Engineer: The target is a phage tail assembly protein from Bradyrhizobium, with this sequence: MSDTKFKLSKALQTHSGEVSELTLKEPTARLFVAHGEPFKIRVITNADESQNVEYDFDNAKMVKFLAGMVEPKVDDLIIGGLRASDYLSLRMRAAEVIIGITGTDPTQPSAA

The starting nanobody, numbered sequentially along its chain, is: QVQLVESGGRLVQTGGSLRLSCAASGDVGLIFKTGWFRQAPGKEREFVAAITAPAGIEYYADSVAGRFTISRDNAKNTVALQMNSLKPEDTAIYYCAARLVLSRTRDFGYWGQGTQVTVSS

Here is the predicted structure of the unmutated complex.
């Protein structure tokens, strides 16, 4: 619960006042239908045969996803006003929320 | 390939504290989520807590929220479970499990052997 909260290093100014903390929610199917996939994952094999993961973000789509995933609600133009360091951290958290949706996850409600 | 080894399980008194550790080896860079599950005698295995990499999103079962804390030490490729305010109901074999980033299912595909935690009245 508290691990989905993200404290901004610089507050956002909105019509409803100052926002200093955002809560990430799971996206609905509508975001995928409207915008497509906001990132891709690539597995990298190193020279020593160890493996790592790289994320290839589409930032324009990611901003649309964040606007649809955060509470309190802020639109994509306001999301685009985030300090860059806050955006980069928030997009990674959102990517992990999205990864966690796929399949049956014993840490979340089962579709079974 | 990922290997997981739990340690730290022992007998403790009600109200006590205990820290479990899960050491990961192999393709640790592919791990997306590491979790703790437990199974008491005669019961089904249940979720306890999990943490993601790299962002560190934490998940807790309602029965342990506020009492248990999961953490990750990237330098040592370990995940720890700090268990406070222990109750007899926490008595179980605790298993560490991992899910990789591109797993075909959300199921945890890699499991440790388990470590026994016993909380006496």
């Amino acid at each position: 619960m508290s691990d989905t909260k993200f404290k901004l290093s610089k507050a956002l100014q909105t019509h409803s006042g100052e926002v200093s903390e955002l809560t990430l929610k799971e996206p609905t199917a509508r975001l995928f239908v409207a915008h497509g996939e906001p990132f891709k994952i690539r597995v990298i094999t190193n020279a020593d045969e160890s493996q790592n993961v790289e994320y290839d973000f589409d930032n324009a789509k990611m901003v649309k996803f964040l606007a649809g995933m955060v509470e309190p609600k802020v639109d994509d133009l306001i999301i685009g006003g985030l300090r860059a360091s806050d955006y980069l951290s928030l997009r990674m958290r959102a990517a992990e929320v999205i990864i966690g949706i796929t399949g049956t996850d014993p840490t979340q409600p089962s579709a079974a | 390939q990922v290997q997981l080894v739990e340690s730290g399980g022992r007998l403790v008194q009600t109200g006590g504290s205990l820290r479990l550790s899960c050491a990961a080896s192999g393709d640790v860079g592919l791990i997306f989520k590491t979790g703790w599950f437990r199974q008491a005698p005669g019961k089904e295995r249940e979720f306890v807590a999990a943490i993601t990499a790299p962002a560190g999103i934490e998940y807790y079962a309602d029965s342990v929220a506020g009492r248990f804390t999961i953490s990750r030490d990237n330098a040592k490729n370990t995940v720890a479970l700090q268990m406070n305010s222990l109750k007899p109901e926490d008595t179980a074999i605790y298993y560490c499990a991992a899910r990789l980033v591109l797993s075909r299912t959300r199921d945890f595909g890699y499991w440790g052997q388990g470590t026994q935690v016993t909380v006496s009245s």

Analyst: All structures and outcomes here are computed predictions, plausible but unconfirmed by measurement.

Engineer: Binder Gly56, in CDR2, only grazes target Glu96. How would G56N change the interaction?

Analyst: It likely wouldn't change the predicted binding, so the starting design remains the incumbent. Asn56 is just as marginal to Glu96, and its amide apparently finds no partner.

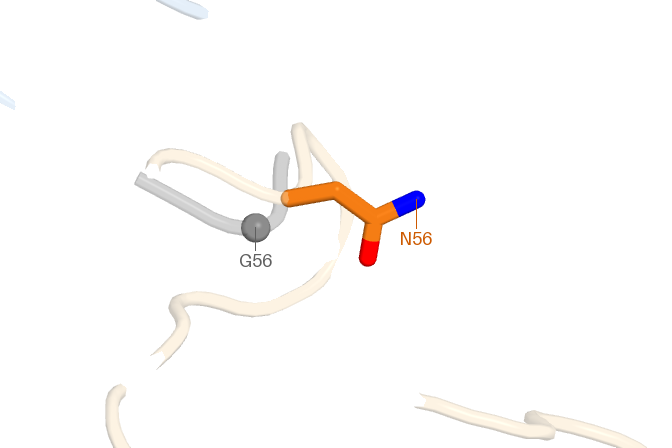
G56N, with no target residue near enough to draw; close-ups show the old side chain in gray, the new one in orange and target residues in blue. In every panel, a dashed line is a polar contact in that particular model; some don't hold up in repeat predictions, and the text doesn't count them.

Engineer: Leu30 in CDR1 rests against target Gln51 and Asn52. Does L30Y compromise binding relative to the incumbent?

Analyst: Yes, severely, in the prediction. The variant has no reliable placement on the target, so there are no new contacts to explain the loss.

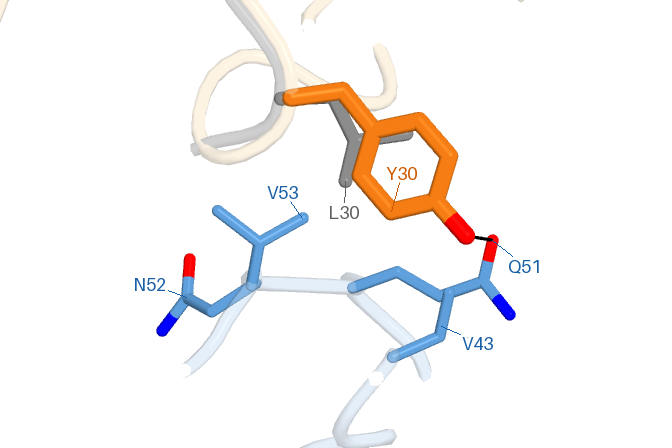
L30Y beside target Val43, Gln51, Asn52 and Val53.

Engineer: Does L30G, removing that same side chain, impair binding?

Analyst: Yes, predicted binding is impaired. Gly30 only brushes target Gln51 and Val53, so leucine probably supplies useful packing along this strand.

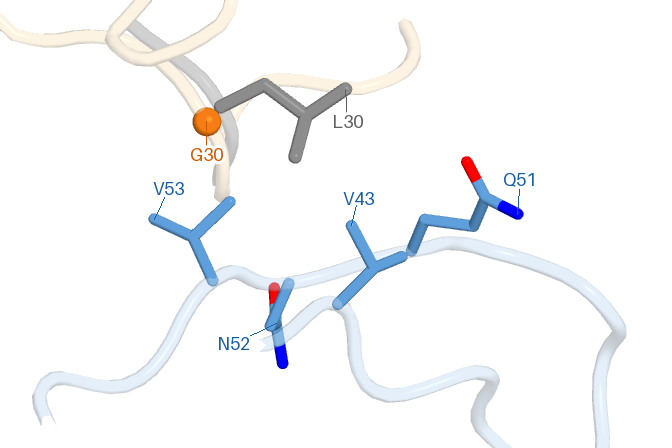
L30G beside target Val43, Gln51, Asn52 and Val53.

Engineer: Phe32 in CDR1 lies against target Glu96, Ile99 and Gly100. Would you expect F32L to loosen the hold?

Analyst: No, I'd expect it to tighten, and this variant becomes the incumbent. Leu32 keeps Glu96 and Ile99, and binder Val101 now reaches Ile99 too, though binder Ala55 stops packing against Glu96. A smaller side chain may fit better at the end of this target helix.

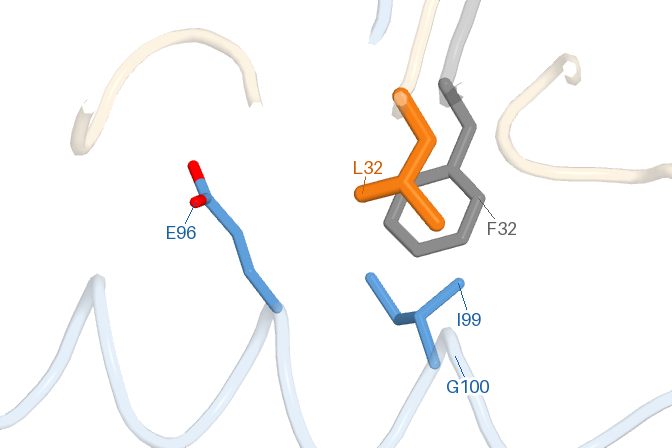
F32L with target Glu96, Ile99 and Gly100.

Engineer: Ser103 in CDR3 lightly touches target Thr102. Is S103T harmful or helpful to the complex?

Analyst: Harmful, as modelled. Thr103 has no lasting contact, and the binder shifts. Its Asp27 and Arg106 lose hydrogen bonds to the target backbone at Gln51 and Ile101, and its Val101 leaves target Ile99. Threonine's branching may disturb the loop.

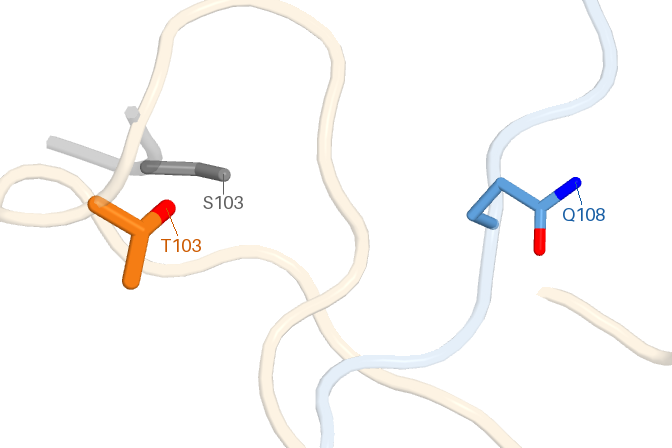
S103T with target Gln108.

Engineer: Binder Gly29 skims target Gln51 through Val53, binder Ile57 leans on target Arg93, and binder Arg99 hydrogen-bonds to the target backbone at Ile99 and Gly100. Following G29E/I57H/R99I, one edit in each CDR, how does binding compare with the incumbent?

Analyst: It is predicted to be far worse. No dependable bound arrangement emerges, and the blame can't be assigned to any one edit.

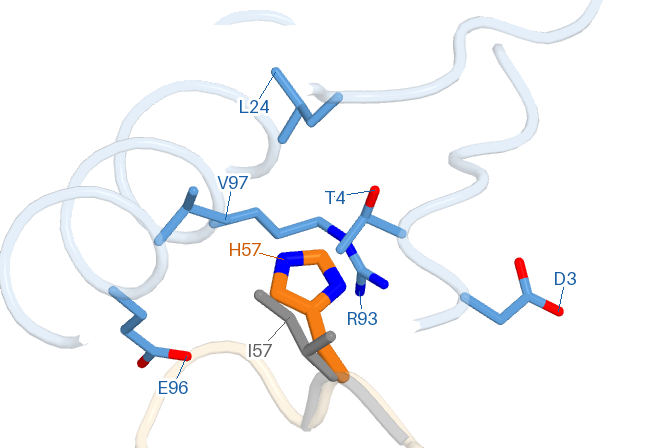
I57H, laid onto the earlier design's pose, near target Thr4, Arg93, Glu96 and Val97.

Engineer: Arg106 in CDR3 lies against target Ile101 and hydrogen-bonds to its backbone. How would R106W change the interaction?

Analyst: The prediction is that it would weaken it. Trp106 settles on target Thr102 and Gly103 instead, and binder Ala55 loses target Met92. A rigid ring seems a poor substitute for a flexible hydrogen-bond donor beside this target loop.

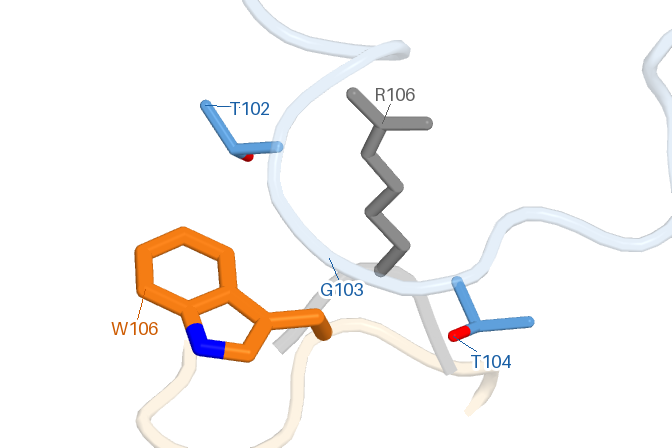
R106W, with the old binder laid onto the new pose, near target Thr102, Gly103 and Thr104.

Engineer: Pro54 in CDR2 contacts target Met92. Does P54Q compromise binding?

Analyst: No, it's a predicted improvement, and it joins F32L in the incumbent. Gln54 sits against target Met92 and Glu96, and the backbones of binder Ala53 and Gln54 both bond to Glu96. Proline lacks a backbone NH, so replacing it plausibly helps the loop cradle that carboxylate. Binder Thr52 also gains packing against Glu96, and binder Gly29 forms a backbone-to-backbone hydrogen bond with target Val53.

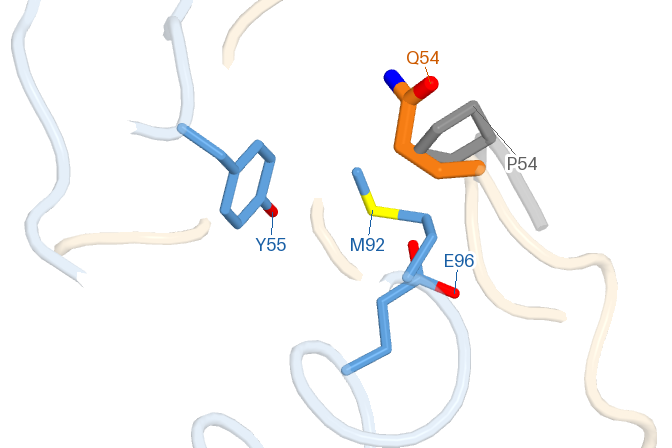
P54Q with target Tyr55, Met92 and Glu96.

Engineer: Besides that Gly29 bond, binder Arg106 now rests on target Thr102 and Gly103, while binder Phe108 grazes target Ser110. Does G29L/R106G/F108L impair binding?

Analyst: Yes, modelled binding is greatly impaired. Leu29 meets target Asn52 but lacks the Val53 bond, and neither edited CDR3 residue holds a contact. The binder shifts, gaining packing on target Val43 but losing contacts with Gln51, Met92 and Glu96. Any of the edits could contribute.

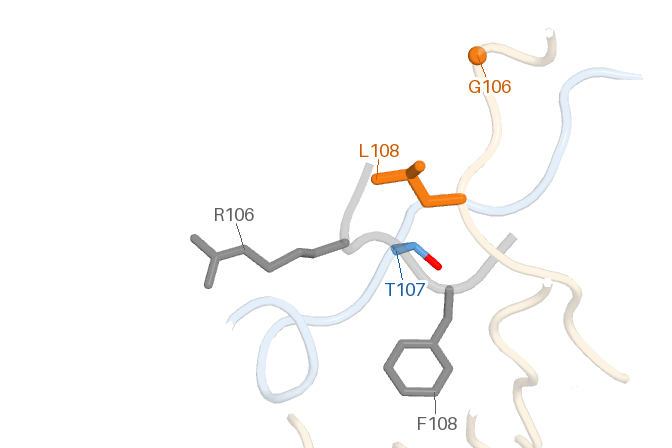
R106G/F108L, with the old binder laid onto the new pose, near target Thr107.

Engineer: Would you expect G29S alone, at the CDR1 glycine paired with target Val53, to loosen the hold?

Analyst: Yes, the computed hold loosens. Ser29 hydrogen-bonds to target Asn52 and the backbone of Gln51 and Val53, but the backbone-to-backbone pairing goes, and binder Leu30 leaves Asn52. The new bonds apparently don't repay the loss of glycine's close fit.

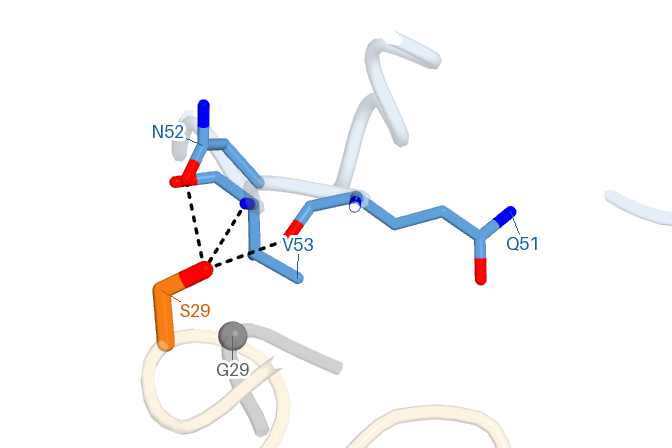
G29S with target Gln51, Asn52 and Val53.

Engineer: Is G29D, at the same glycine, harmful or helpful?

Analyst: Harmful, by prediction. Asp29 touches target Asn52 and bonds to the Val53 backbone, but the main-chain pairing is again lost, and binder Leu30 trades Asn52 for target Val43. Binder Arg99 and Arg106 also lose target Thr102. Both substitutions suggest that a side chain here disrupts the fit against the strand.

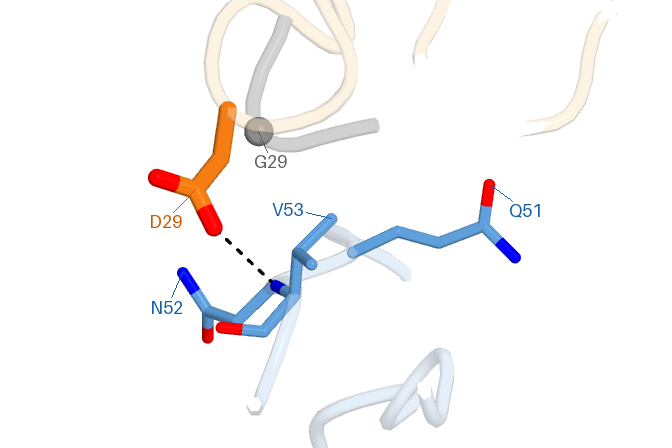
G29D with target Gln51, Asn52 and Val53.

Engineer: Binder Gln54 touches target Met92 and Glu96. How would Q54K change the interaction?

Analyst: Predicted binding stays about the same, and the incumbent keeps glutamine. Lys54 retains both contacts and the backbone bond to Glu96, and adds target Tyr55. That fits the idea that the backbone NH matters more here than the side chain's charge.

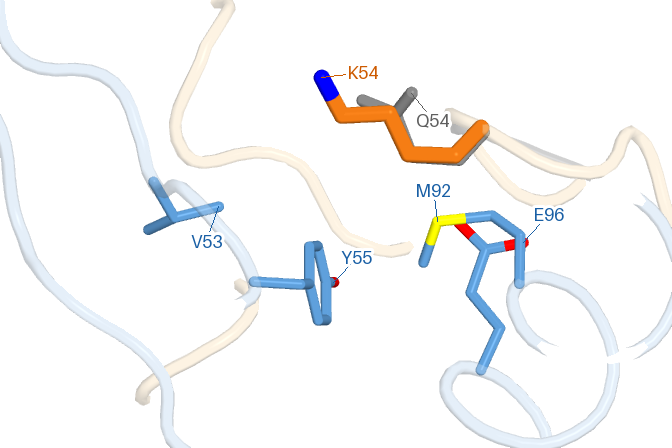
Q54K with target Val53, Tyr55, Met92 and Glu96.

Engineer: Ala53 in CDR2 bonds to target Glu96 through its backbone. Does A53G compromise binding?

Analyst: Yes, it compromises computed binding. Gly53 hardly reaches Glu96, binder Gln54 loses its packing there, and binder Gly29 unpairs from target Val53. Glycine still has an NH, so the likely trouble is added flexibility in the loop.

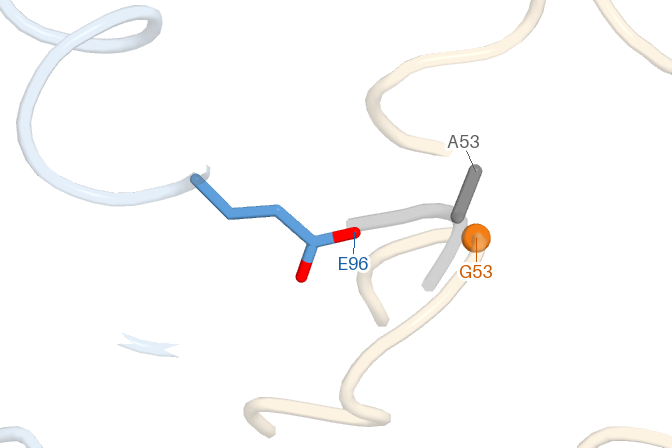
A53G with target Glu96.

Engineer: Binder Leu30 still rests on target Gln51 and Asn52. Does L30Y impair binding now that F32L/P54Q is in place?

Analyst: Yes, predicted binding is badly impaired. Tyr30 contacts target Val43, Gln51, Asn52 and Val53 and hydrogen-bonds to Gln51, while binder Lys33 gains a salt bridge with target Asp105. These contacts don't explain the loss: a busier interface need not be a better one.

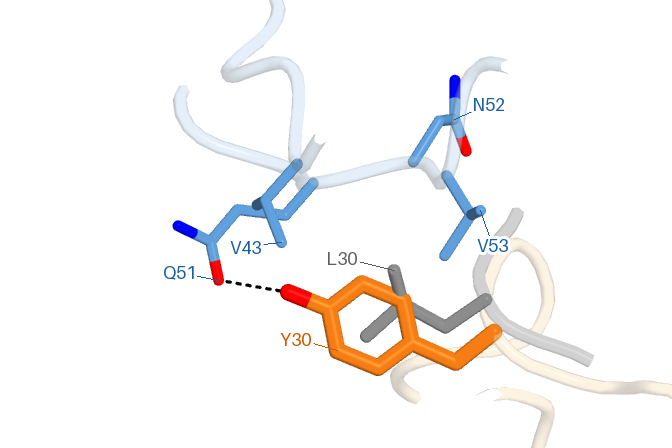
L30Y among target Val43, Gln51, Asn52 and Val53.

Engineer: Binder Ala53 and Ala55 both make backbone bonds to target Glu96, with Ala55 also against target Met92 and Arg93. Asp107 in CDR3 skims target Ser110 and Ala111. Would you expect A53L/A55V/D107E to loosen the hold?

Analyst: Yes, I'd expect it to loosen greatly. Val55 keeps alanine's contacts, but Leu53 loses its Glu96 bond, Glu107 has no stable partner, and binder Gly29 unpairs from target Val53. Crowding in CDR2 is possible, though the edits can't be separated.

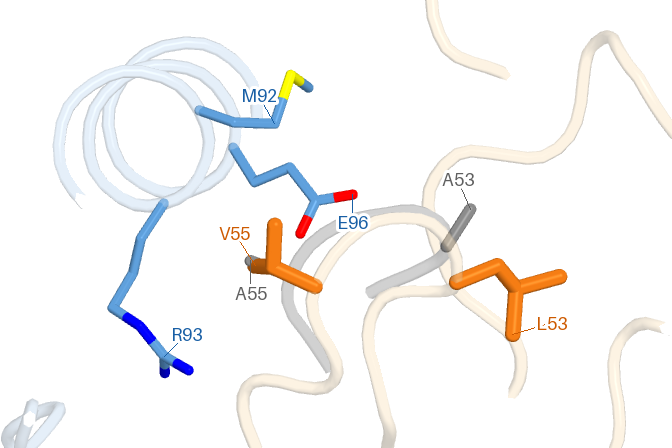
A53L/A55V with target Met92, Arg93 and Glu96.

Engineer: Thr52 in CDR2 sits against target Glu96 and hydrogen-bonds to it. Is T52R harmful or helpful?

Analyst: Very harmful in the prediction, which yields no trustworthy placement. Arginine complements glutamate's charge, but is probably too long for a spot where threonine's short hydroxyl-bearing side chain already reaches.

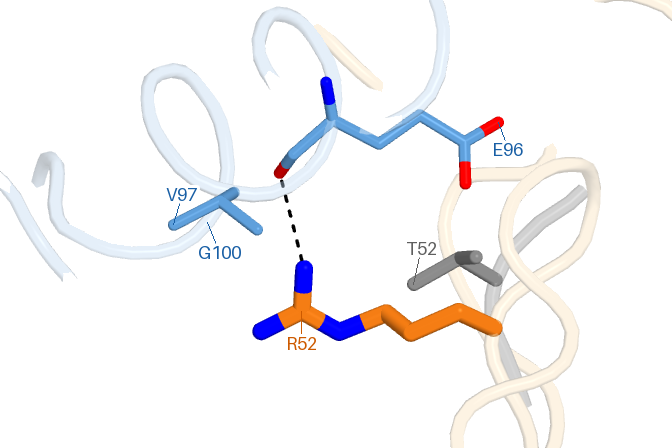
T52R with target Glu96, Val97 and Gly100.

Engineer: Leu102 in CDR3 contacts target Ile41. Following L102W, how does the binder compare with the incumbent?

Analyst: It is predicted to bind worse. Trp102 lies on target Val43 instead. Both partners are hydrophobic, so the difference is probably one of shape, with leucine fitting this strand better.

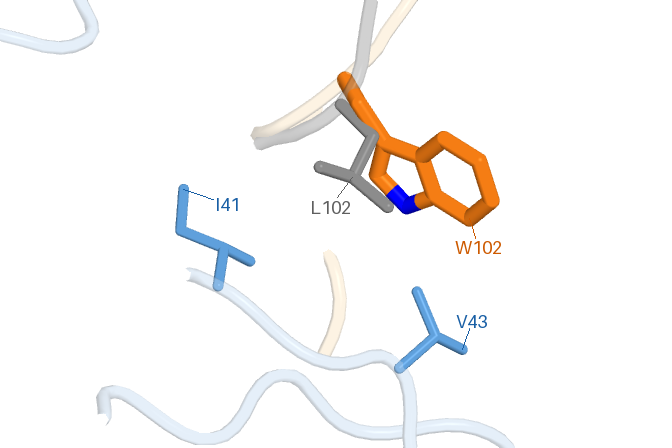
L102W with target Ile41 and Val43.

Engineer: Lys33 in CDR1 has no persistent target contact. How would K33W change the interaction?

Analyst: It would weaken it sharply, as modelled. Trp33 meets target Gly100 and Pro106, and binder Phe108 also reaches Pro106. However, binder Ala53 loses its bond to target Glu96, and binder Arg99 loses those to target Ile99 and Thr102. The bulky ring may push the target loop out of position.

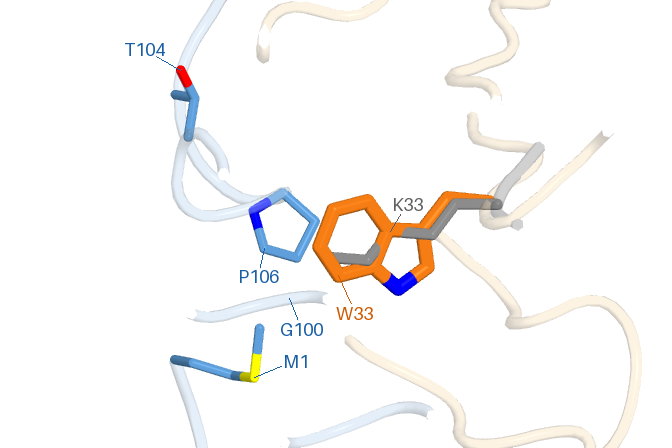
K33W with target Met1, Gly100, Thr104 and Pro106.

Engineer: Binder Leu32 touches target Glu96 and Ile99. In CDR3, Arg99 bonds to target Thr102 and the backbone of Ile99 and Gly100, while binder Leu100 has no regular partner. Does L32G/R99V/L100Y compromise binding?

Analyst: No, it's a predicted improvement, and all three edits enter the incumbent. The pose shifts: Val99 rests on target Ile101, which Gly32 and Tyr100 only graze. Binder Lys33 now lies against Ile101 and bonds to its backbone, and binder Tyr59 reaches target Thr102. Binder Arg106 leaves Thr102 and Gly103, and binder Ala55 leaves target Met92. Smaller residues at 32 and 99 may make room for the target loop, but no single edit can take the credit.

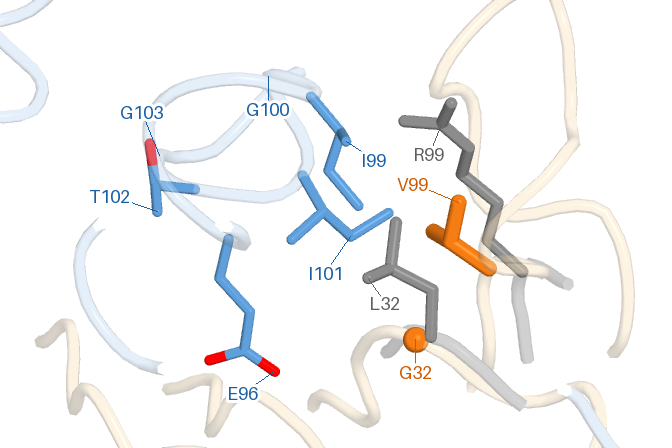
L32G/R99V with target Glu96 and Ile99 through Gly103.

Engineer: Which design is best overall?

Analyst: The one carrying F32G/P54Q/R99V/L100Y relative to the start. It is predicted to bind far better than the starting nanobody, with a confidently modelled interface: QVQLVESGGRLVQTGGSLRLSCAASGDVGLIGKTGWFRQAPGKEREFVAAITAQAGIEYYADSVAGRFTISRDNAKNTVALQMNSLKPEDTAIYYCAAVYVLSRTRDFGYWGQGTQVTVSS

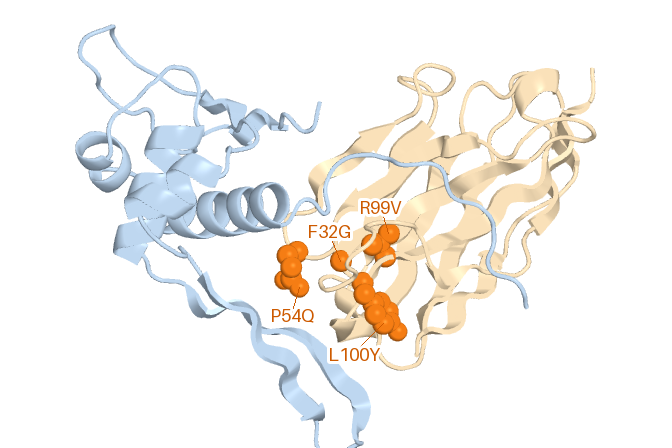
The final complex, with the target in pale blue, the binder in pale orange and side chains that differ from the start as orange spheres.

Engineer: What does this target want from a binder?

Analyst: At the target helix, the predictions favor a CDR2 that surrounds Glu96 with hydrogen bonds. That means a short, polar Thr52, alanine at 53, and a residue with a backbone NH at 54, either glutamine or lysine. Binder Ala55 and Ile57 cover target Arg93.

Along the target strands, they favor binder Gly29 for backbone pairing with target Val53, and medium aliphatic side chains for packing. Binder Leu30 lies on target Gln51 and Asn52, and binder Val101 and Leu102 lie on target Ile41.

At the target loop around Ile101, they favor binder Gly32, Val99 and Tyr100 as a set, with binder Lys33 and Arg106 as flexible donors to the target backbone. Framework Phe47 meets target Thr104, and framework Arg45 and Trp111 meet target Pro109.

The predictions disfavor, on the binder, a side chain at 29, glycine at 30 or 53, arginine at 52, threonine at 103, and large aromatics at 30, 33, 102 or 106, even where these add contacts.